# A helical minibinder against reverse rubrerythrin

The site on reverse rubrerythrin from Flavonifractor posed a mixed chemical problem. Nonpolar side chains on its helices lay alongside charged residues and exposed loop backbone, so a binder had to cover greasy surface while accommodating polar groups that would otherwise face water. All structures and outcomes here were computed from models of the complex, and none was measured.

Target sequence: MWIKKFPVSSSFSPVPRRRTAKPFGYFQGECSEVGMYLAMSRVAHREGYPEIGLYWEKAAYEEAEHAAKFAELLGEVLTDSTKKNLEMRVDAENGATAGKFELAKKAKELNLDAIHDTVHEMARDEARHGKAFAGLLKRYFG

Starting binder: QDERRREELRLEARRILFRYASAAVEFFDLFRMIRRAADPKDSPEALRELLEFLSEMMREEMDEIREEFLEVARQLR

Structure prediction before any mutation:
């Protein structure tokens, strides 16, 4: 059973009792719903239901706010310190970037050019985020 | 034992478990992406070797995270 409507049906309660029905728990469920609602909004607009599409856009932003609130309350993905959060993000992005560049290099050595191109682009996207976070870290806490 | 320190260790343990689950999802997505990006002309042997390389990367990273968790668990005992 994947993410059902249980954040909608009982999610205002401060006691999450249905964690085992979600892939990872409340925070991950809220984050997944942001993307789902935005995608469903695109489908609704293409089919000619702009009122439904607009409502899903609004609902997506509300779910993003819920996810941020839960992240702060739980403390599992952030701290009370912007400096520490930037340090964590730089480390995470640099690690993910390095791993993907090594995978791309291996794919190239094996003449798997299509795979190389795809992985290499992912690595470059992550490198941009890591450089931005590192730049902010140096500028403000340096 | 200081109850404040035990609560900090419990929070650390939850953070490590979150990292473990997130890493597993990322590797799963990489395996799926490789299958979709593969060219029909790609050597099956080359694909197998790449998948073995990725499997080794996954094992190494998951083992490191697991060891971090076990260290925190020892301190909670």
């Amino acid at each position: 059973m994947w993410i059902k409507k249980f954040p909608v049906s009982s999610s205002f309660s401060p006691v999450p009792r249905r964690r085992t029905a979600k892939p990872f728990g409340y925070f991950q469920g809220e984050c997944s719903e942001v993307g789902m609602y935005l995608a469903m909004s695109r489908v609704a607009h293409r089919e000619g239901y702009p009122e439904i599409g607009l409502y899903w856009e609004k609902a997506a932003y509300e779910e993003a706010e819920h996810a941020a609130k839960f992240a702060e309350l739980l403390g599992e993905v952030l701290t009370d310190s912007t400096k520490k959060n930037l340090e964590m993000r730089v480390d995470a992005e640099n690690g993910a970037t390095a791993g993907k560049f090594e995978l791309a290099k291996k794919a190239k050595e094996l003449n798997l050019d299509a795979i190389h191109d795809t992985v290499h682009e992912m690595a470059r996207d992550e490198a941009r985020h890591g450089k931005a976070f590192a730049g902010l870290l140096k500028r403000y806490f340096g | 034992q200081d109850e404040r320190r035990r609560e900090e260790l419990r929070l650390e343990a939850r953070r490590i478990l979150f990292r473990y689950a997130s890493a597993a999802v990322e590797f799963f997505d990489l395996f799926r992406m490789i299958r979709r990006a593969a060219d029909p002309k790609d050597s099956p042997e080359a694909l197998r070797e790449l998948l073995e390389f990725l499997s080794e990367m996954m094992r190494e990273e998951m083992d490191e995270i697991r060891e971090e968790f076990l260290e925190v668990a020892r301190q909670l005992r």

The binder had 77 residues and two helices. Every change was made in the binder, and each variant was compared with the reference, the best design up to that point.

## The contact faces of the two helices

The first variant combined M to P at position 33, L to G at 47, F to W at 53 and L to M at 54, and its predicted affinity was far lower. P33 lost the methionine's contacts with target T118 and V119, and G47 only grazed target L112. W53 and M54 still reached target L103 as the binder repositioned. Proline and glycine both destabilize helices, a plausible cause.

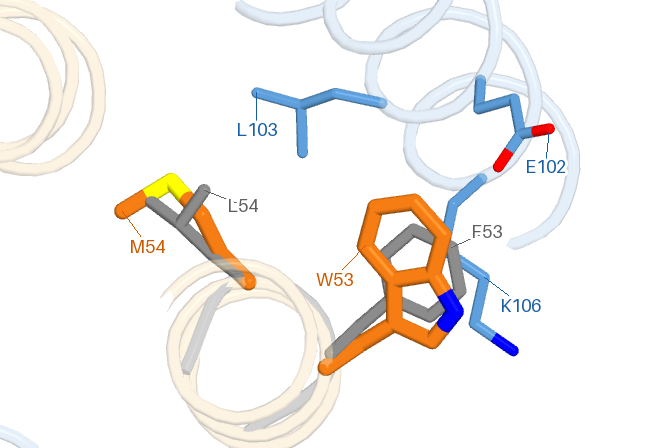
F to W at 53 and L to M at 54 by target E102, L103 and K106, with the old binder overlaid on the new pose (old side chains gray, new orange, target blue). The close-ups each come from a single predicted structure, whose polar contacts are dashed; the text goes by what most predictions agree on, which may be fewer bonds.

Changing R to H at position 14, A to D at 37, A to L at 46 and E to Y at 49 also gave a much poorer predicted binder. No reliable placement emerged, so the new contacts were unknown. The changes removed the side chains that formed salt bridges with target E76 and K106, and put a charge where alanine had met target I115.

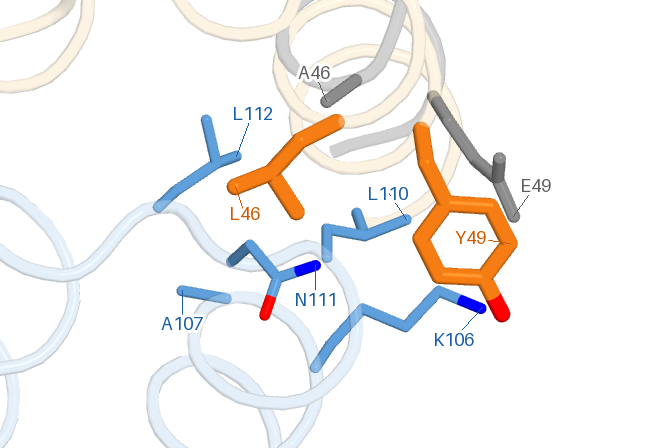
E to Y at 49 and A to L at 46, overlaid on the earlier pose near target K106, L110 and L112.

A variant with R to I at position 15, A to E at 37, L to Q at 47 and E to D at 49 underperformed in silico. R15 had hydrogen-bonded to the backbone of target G75 and L78, which isoleucine's side chain could not do, and I15 met target M88 instead. The shorter D49 lost the salt bridge to target K106, while E37 and Q47 made only faint contacts.

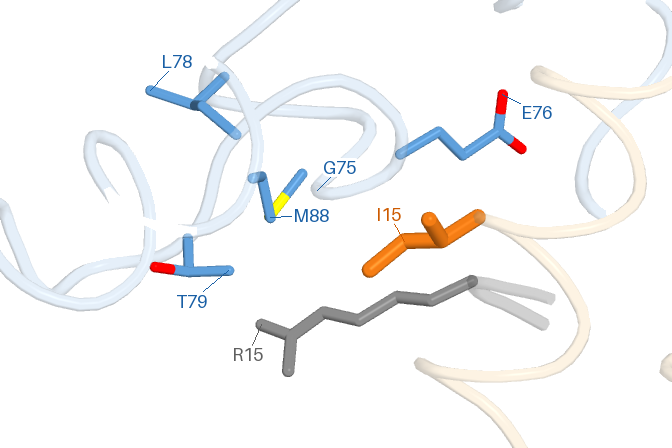
R to I at 15 with target G75, E76, L78, T79 and M88.

Predicted affinity was about level after F to L at position 18, L to I at 47, E to R at 49 and L to F at 54. L18 traded target F27, Q28 and V77 for E76, and R49 lost the bridge to target K106. In the adjusted pose, binder L30 and A38 gained contacts with target M122 and I115, possibly compensating.

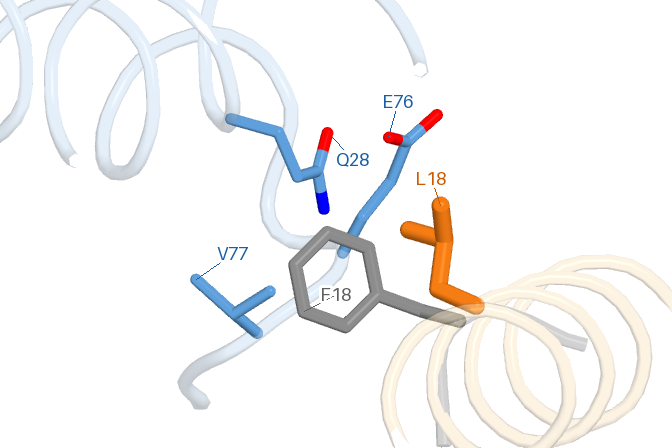
F to L at 18 near target Q28, E76 and V77, with the old binder overlaid on the new pose.

Together, L to F at position 11, R to Y at 15, F to I at 18 and M to L at 33 were predicted to weaken binding. F11 and L33 stayed against target G75 and T118, respectively, and I18 reached target F24. Y15 turned toward target M88, again giving up the arginine's backbone hydrogen bonds, a loss that may have mattered.

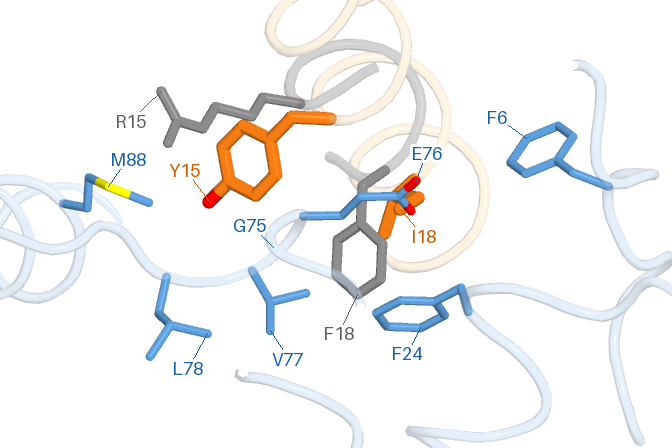
R to Y at 15 and F to I at 18 among target F24, G75, E76, L78 and M88.

The combination of D to S at position 42, L to M at 50 and L to I at 54 was expected to hurt. L50 had nestled among target L103, K106, A107, L110, L112 and I115. Methionine kept most of these but missed I115, while S42 drew back from target L112, suggesting looser coverage of the nonpolar patch.

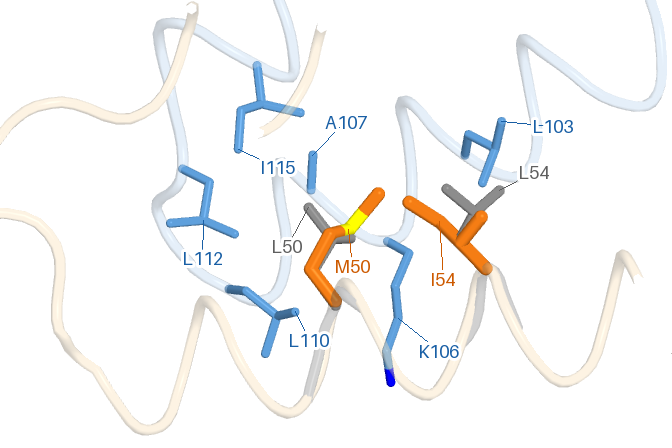
L to M at 50 and L to I at 54 by target L103, L112 and I115, with the old binder overlaid on the new pose.

## The rim near target F24 and E76

With L to R at position 17, F to A at 18 and M to Q at 57, the variant outperformed the reference in silico and replaced it. Q57 turned a simple contact with target G99 into a backbone hydrogen bond. A18 lay against target E76, R17 brushed target P14, and binder R66 reached target F12. Removing the bulky ring may have let the binder settle differently, though no change was tested alone.

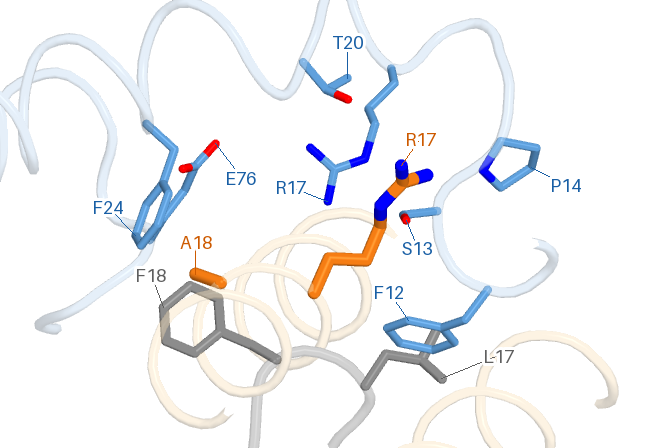
F to A at 18 and L to R at 17 near target F12, P14, F24 and E76.

Predicted affinity fell with A to G at position 18, A to K at 21 and A to I at 46. K21 gained a salt bridge to target E76, but binder R14 lost its own, and binder R15 lost its backbone hydrogen bonds. G18 made only slight contact, and I46 added target L110. The new ion pair seemed to come at the expense of the existing polar network.

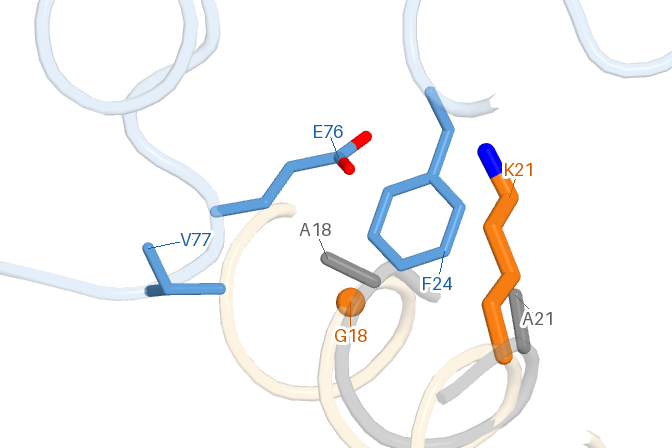
A to K at 21 and A to G at 18 with target F24, E76 and V77.

Introducing A to D at position 18, R to K at 35 and E to L at 56 produced a poorer predicted binder. Positions 35 and 56 had no persistent target contact before or after. D18 brought a carboxylate close to target E76, making repulsion the likeliest explanation.

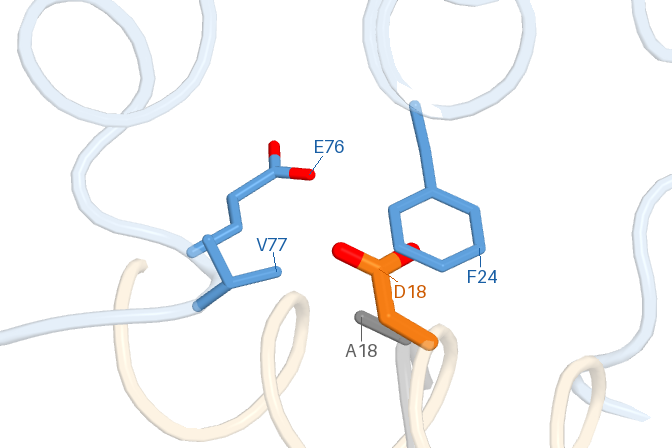
A to D at 18 with target F24, E76 and V77.

## The flanks of the nonpolar patch

The variant carrying L to S at position 30, Q to R at 57 and F to M at 69 underperformed in silico. R57 exchanged the hydrogen bond to target G99 for a salt bridge with target E102. S30 lost light nonpolar contacts, M69 moved from target F12 to V15, and binder R14 lost its bridge. The new charge pair apparently did not repay these losses.

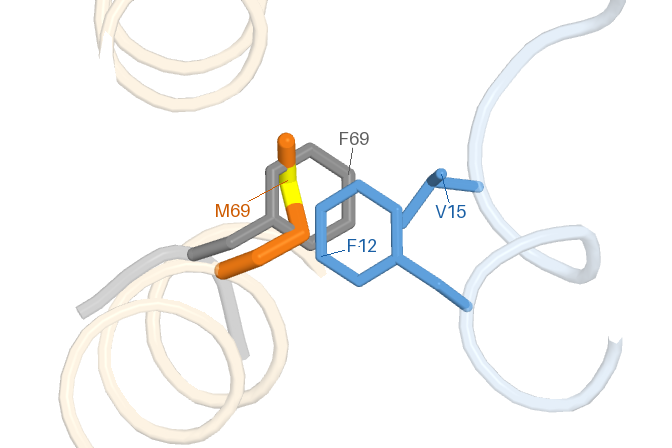
F to M at 69 with target F12 and V15.

Predicted affinity dropped sharply with A to E at position 46, L to Y at 50 and F to L at 69. The complex could not be modelled with confidence. Tyrosine may have been too large for the space around L50, and glutamate was an unlikely partner for target L112.

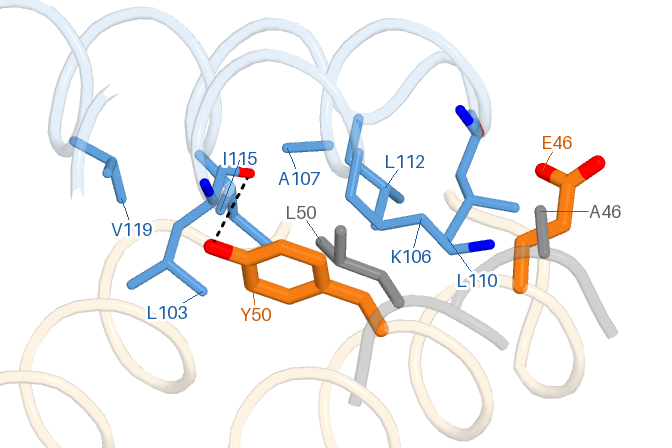
L to Y at 50 and A to E at 46 by target L103, L110, L112 and I115.

Changing A to D at position 21, S to M at 22, A to E at 24 and A to L at 37 was predicted to strengthen binding, and this variant became the reference. L37 kept target I115 and added T118, while binder A46 gained target L110. D21 stayed against target F24, M22 skimmed it, and E24 made no lasting contact. Fuller nonpolar coverage by leucine was a reasonable explanation, but was not isolated.

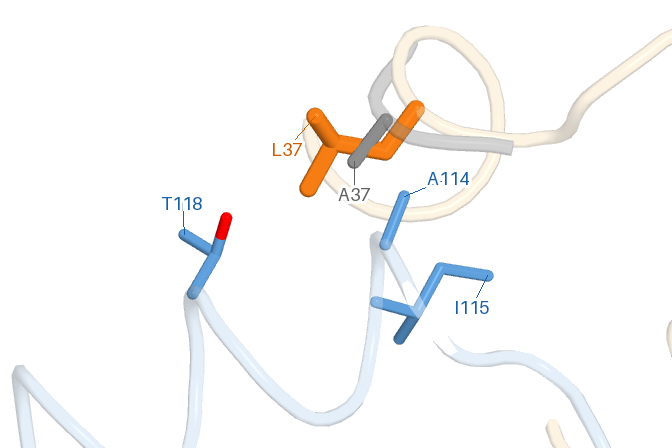
A to L at 37 with target A114, I115 and T118.

Little changed in silico with V to T at position 25, L to Y at 54 and L to Y at 70. T25 added a hydrogen bond to target Q28, Y54 retained target L103, and position 70 still lacked a stable contact. Position 54 again appeared to accept an aromatic ring.

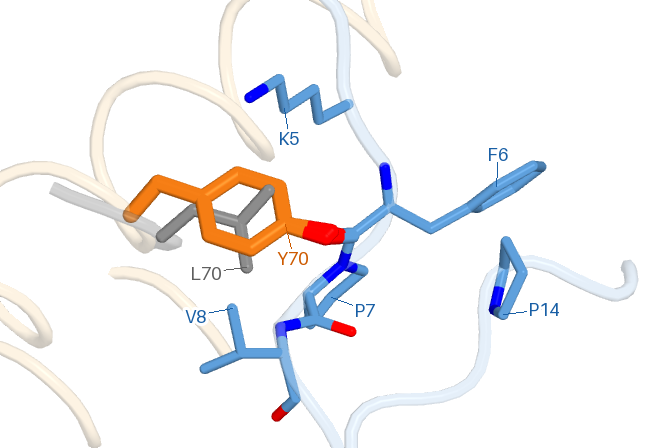
L to Y at 70 with target K5, F6, P7, V8 and P14.

## The target's loops and the helical patch

A variant with R to W at position 15, D to I at 21, A to F at 46 and F to W at 53 underperformed by a wide margin in silico. W15 kept the hydrogen bond to target G75 but lost that to L78, and F46 lost target L112. I21 and W53 retained their partners. The binder moved, breaking the R14 bridge and Q57 hydrogen bond, perhaps to accommodate the larger rings.

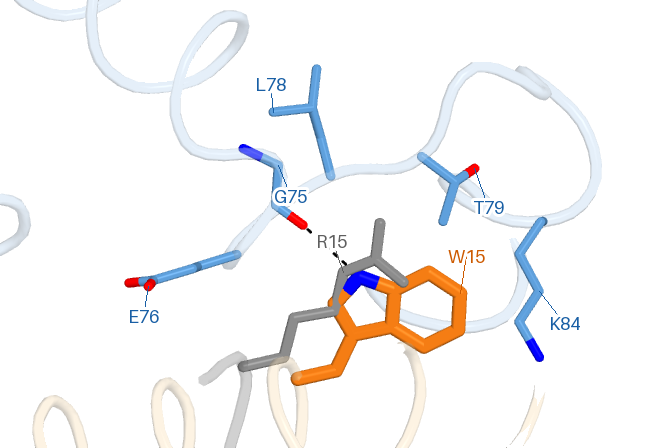
R to W at 15 with target G75, E76, L78, T79 and K84.

Combining V to T at position 25, L to D at 70 and R to Q at 77 left predicted affinity essentially unchanged. Positions 70 and 77 stayed out of regular contact. T25 again hydrogen-bonded to target Q28 without evident benefit, possibly because the bond merely replaced one with water.

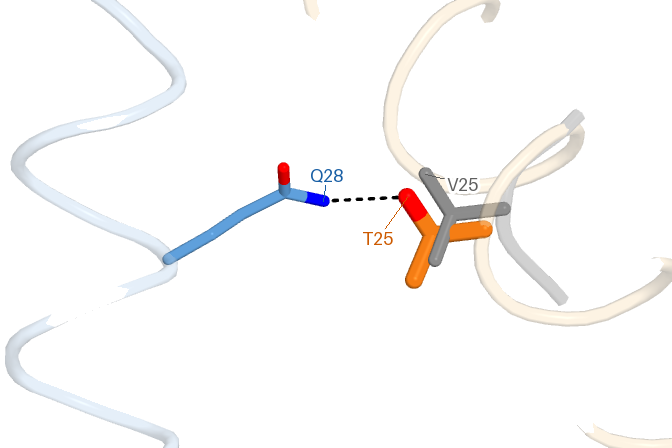
V to T at 25 with target Q28.

The changes R to Y at position 14, Y to V at 20 and L to I at 54 were expected to hurt greatly. Y14 still touched target E76 but lost both the salt bridge and a hydrogen bond to the backbone of target L74. V20 no longer reached target F12, while I54 kept target L103. The first helix had probably lost important attachments.

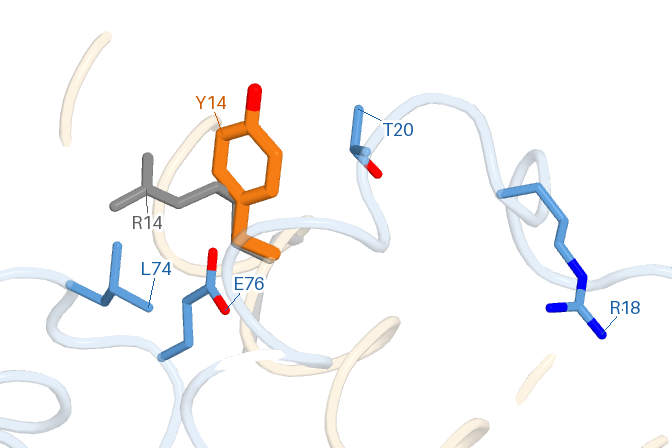
R to Y at 14 with target R18, T20, L74 and E76.

With E to R at position 7, L to Q at 11, D to S at 21 and L to V at 50, the variant was a comparable predicted binder. V50 retained only target A107 and L112, S21 left target F24, and binder R14 lost its bridge. Q11 gained hydrogen bonds to the backbone of target L74 and G75, which may have offset these losses.

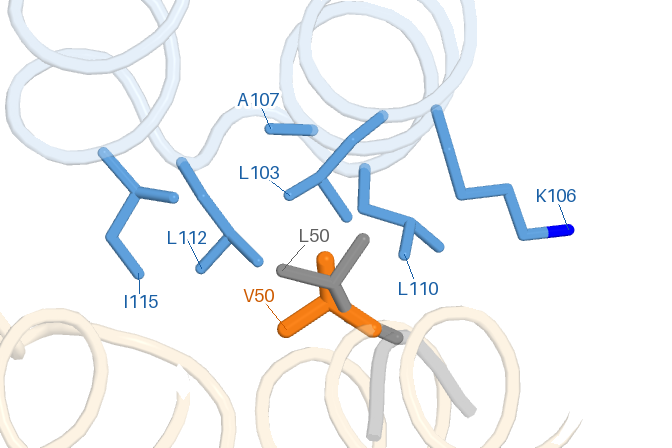
L to V at 50 among target L103, K106, A107, L110, L112 and I115.

Predicted affinity was lower after A to D at position 18, D to M at 21, E to F at 24 and F to L at 28. M21 and F24 of the binder found new partners near the target's N-terminus, including V15, as the pose changed. D18 again sat close to target E76, so repulsion may have outweighed the added nonpolar contact.

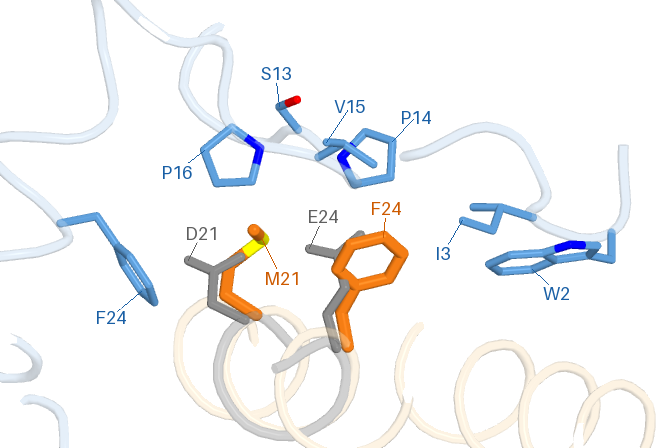
D to M at 21 and E to F at 24 near target W2, I3, P14, V15 and P16.

The variant with I to F at position 34, E to R at 60 and A to M at 73 performed about equally in silico. F34 extended from target I115 to L103 and V119, and R60 formed a salt bridge with target E102. Binder L50 meanwhile lost target L103 and L110, so contact seemed redistributed more than increased.

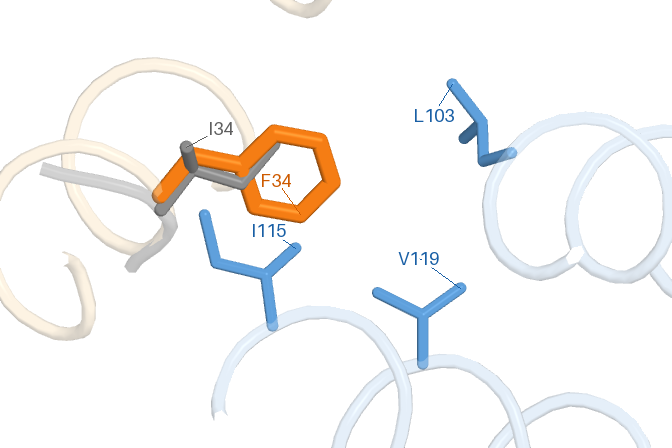
I to F at 34 with target L103, I115 and V119.

## The whole interface

The best design carried R17, A18, D21, M22, E24, L37 and Q57 from the two adopted variants. It was a far better predicted binder than the start, with a confidently modelled interface.

Final binder: QDERRREELRLEARRIRARYDMAEVEFFDLFRMIRRLADPKDSPEALRELLEFLSEQMREEMDEIREEFLEVARQLR

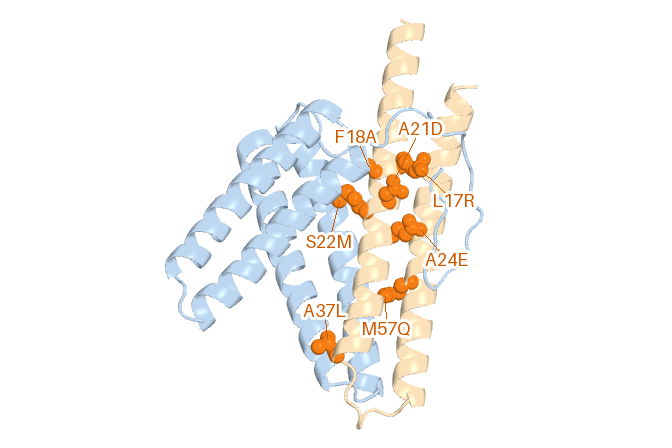
The whole final complex, with the target pale blue, the binder pale orange and side chains that differ from the start as orange spheres.

## What this target wants

Because changes came in groups, these preferences were inferences. Over target L103, L110, L112, I115 and T118, the predictions favored nonpolar binder residues of moderate size: M33, I34, L37, L50, F53 and L54, with a small alanine at 46. Valine at 50, phenylalanine at 34 and aromatics at 54 were tolerated in combination.

At the target loop around G75 and E76, the predictions favored arginines at binder positions 14 and 15, which donated hydrogen bonds to the backbone, and alanine at 18. Every variant replacing either arginine fared worse, although the R14 salt bridge itself was not always needed. Binder Q57 supplied a further backbone hydrogen bond at target G99, and binder Y20 covered target F12.

The predictions argued against acids at binder positions 18 and 37, larger residues at 46, tyrosine at 50, tryptophan at 53, and proline or glycine within the helices. New salt bridges and hydrogen bonds did not reliably raise predicted affinity, particularly when established contacts were lost along the way.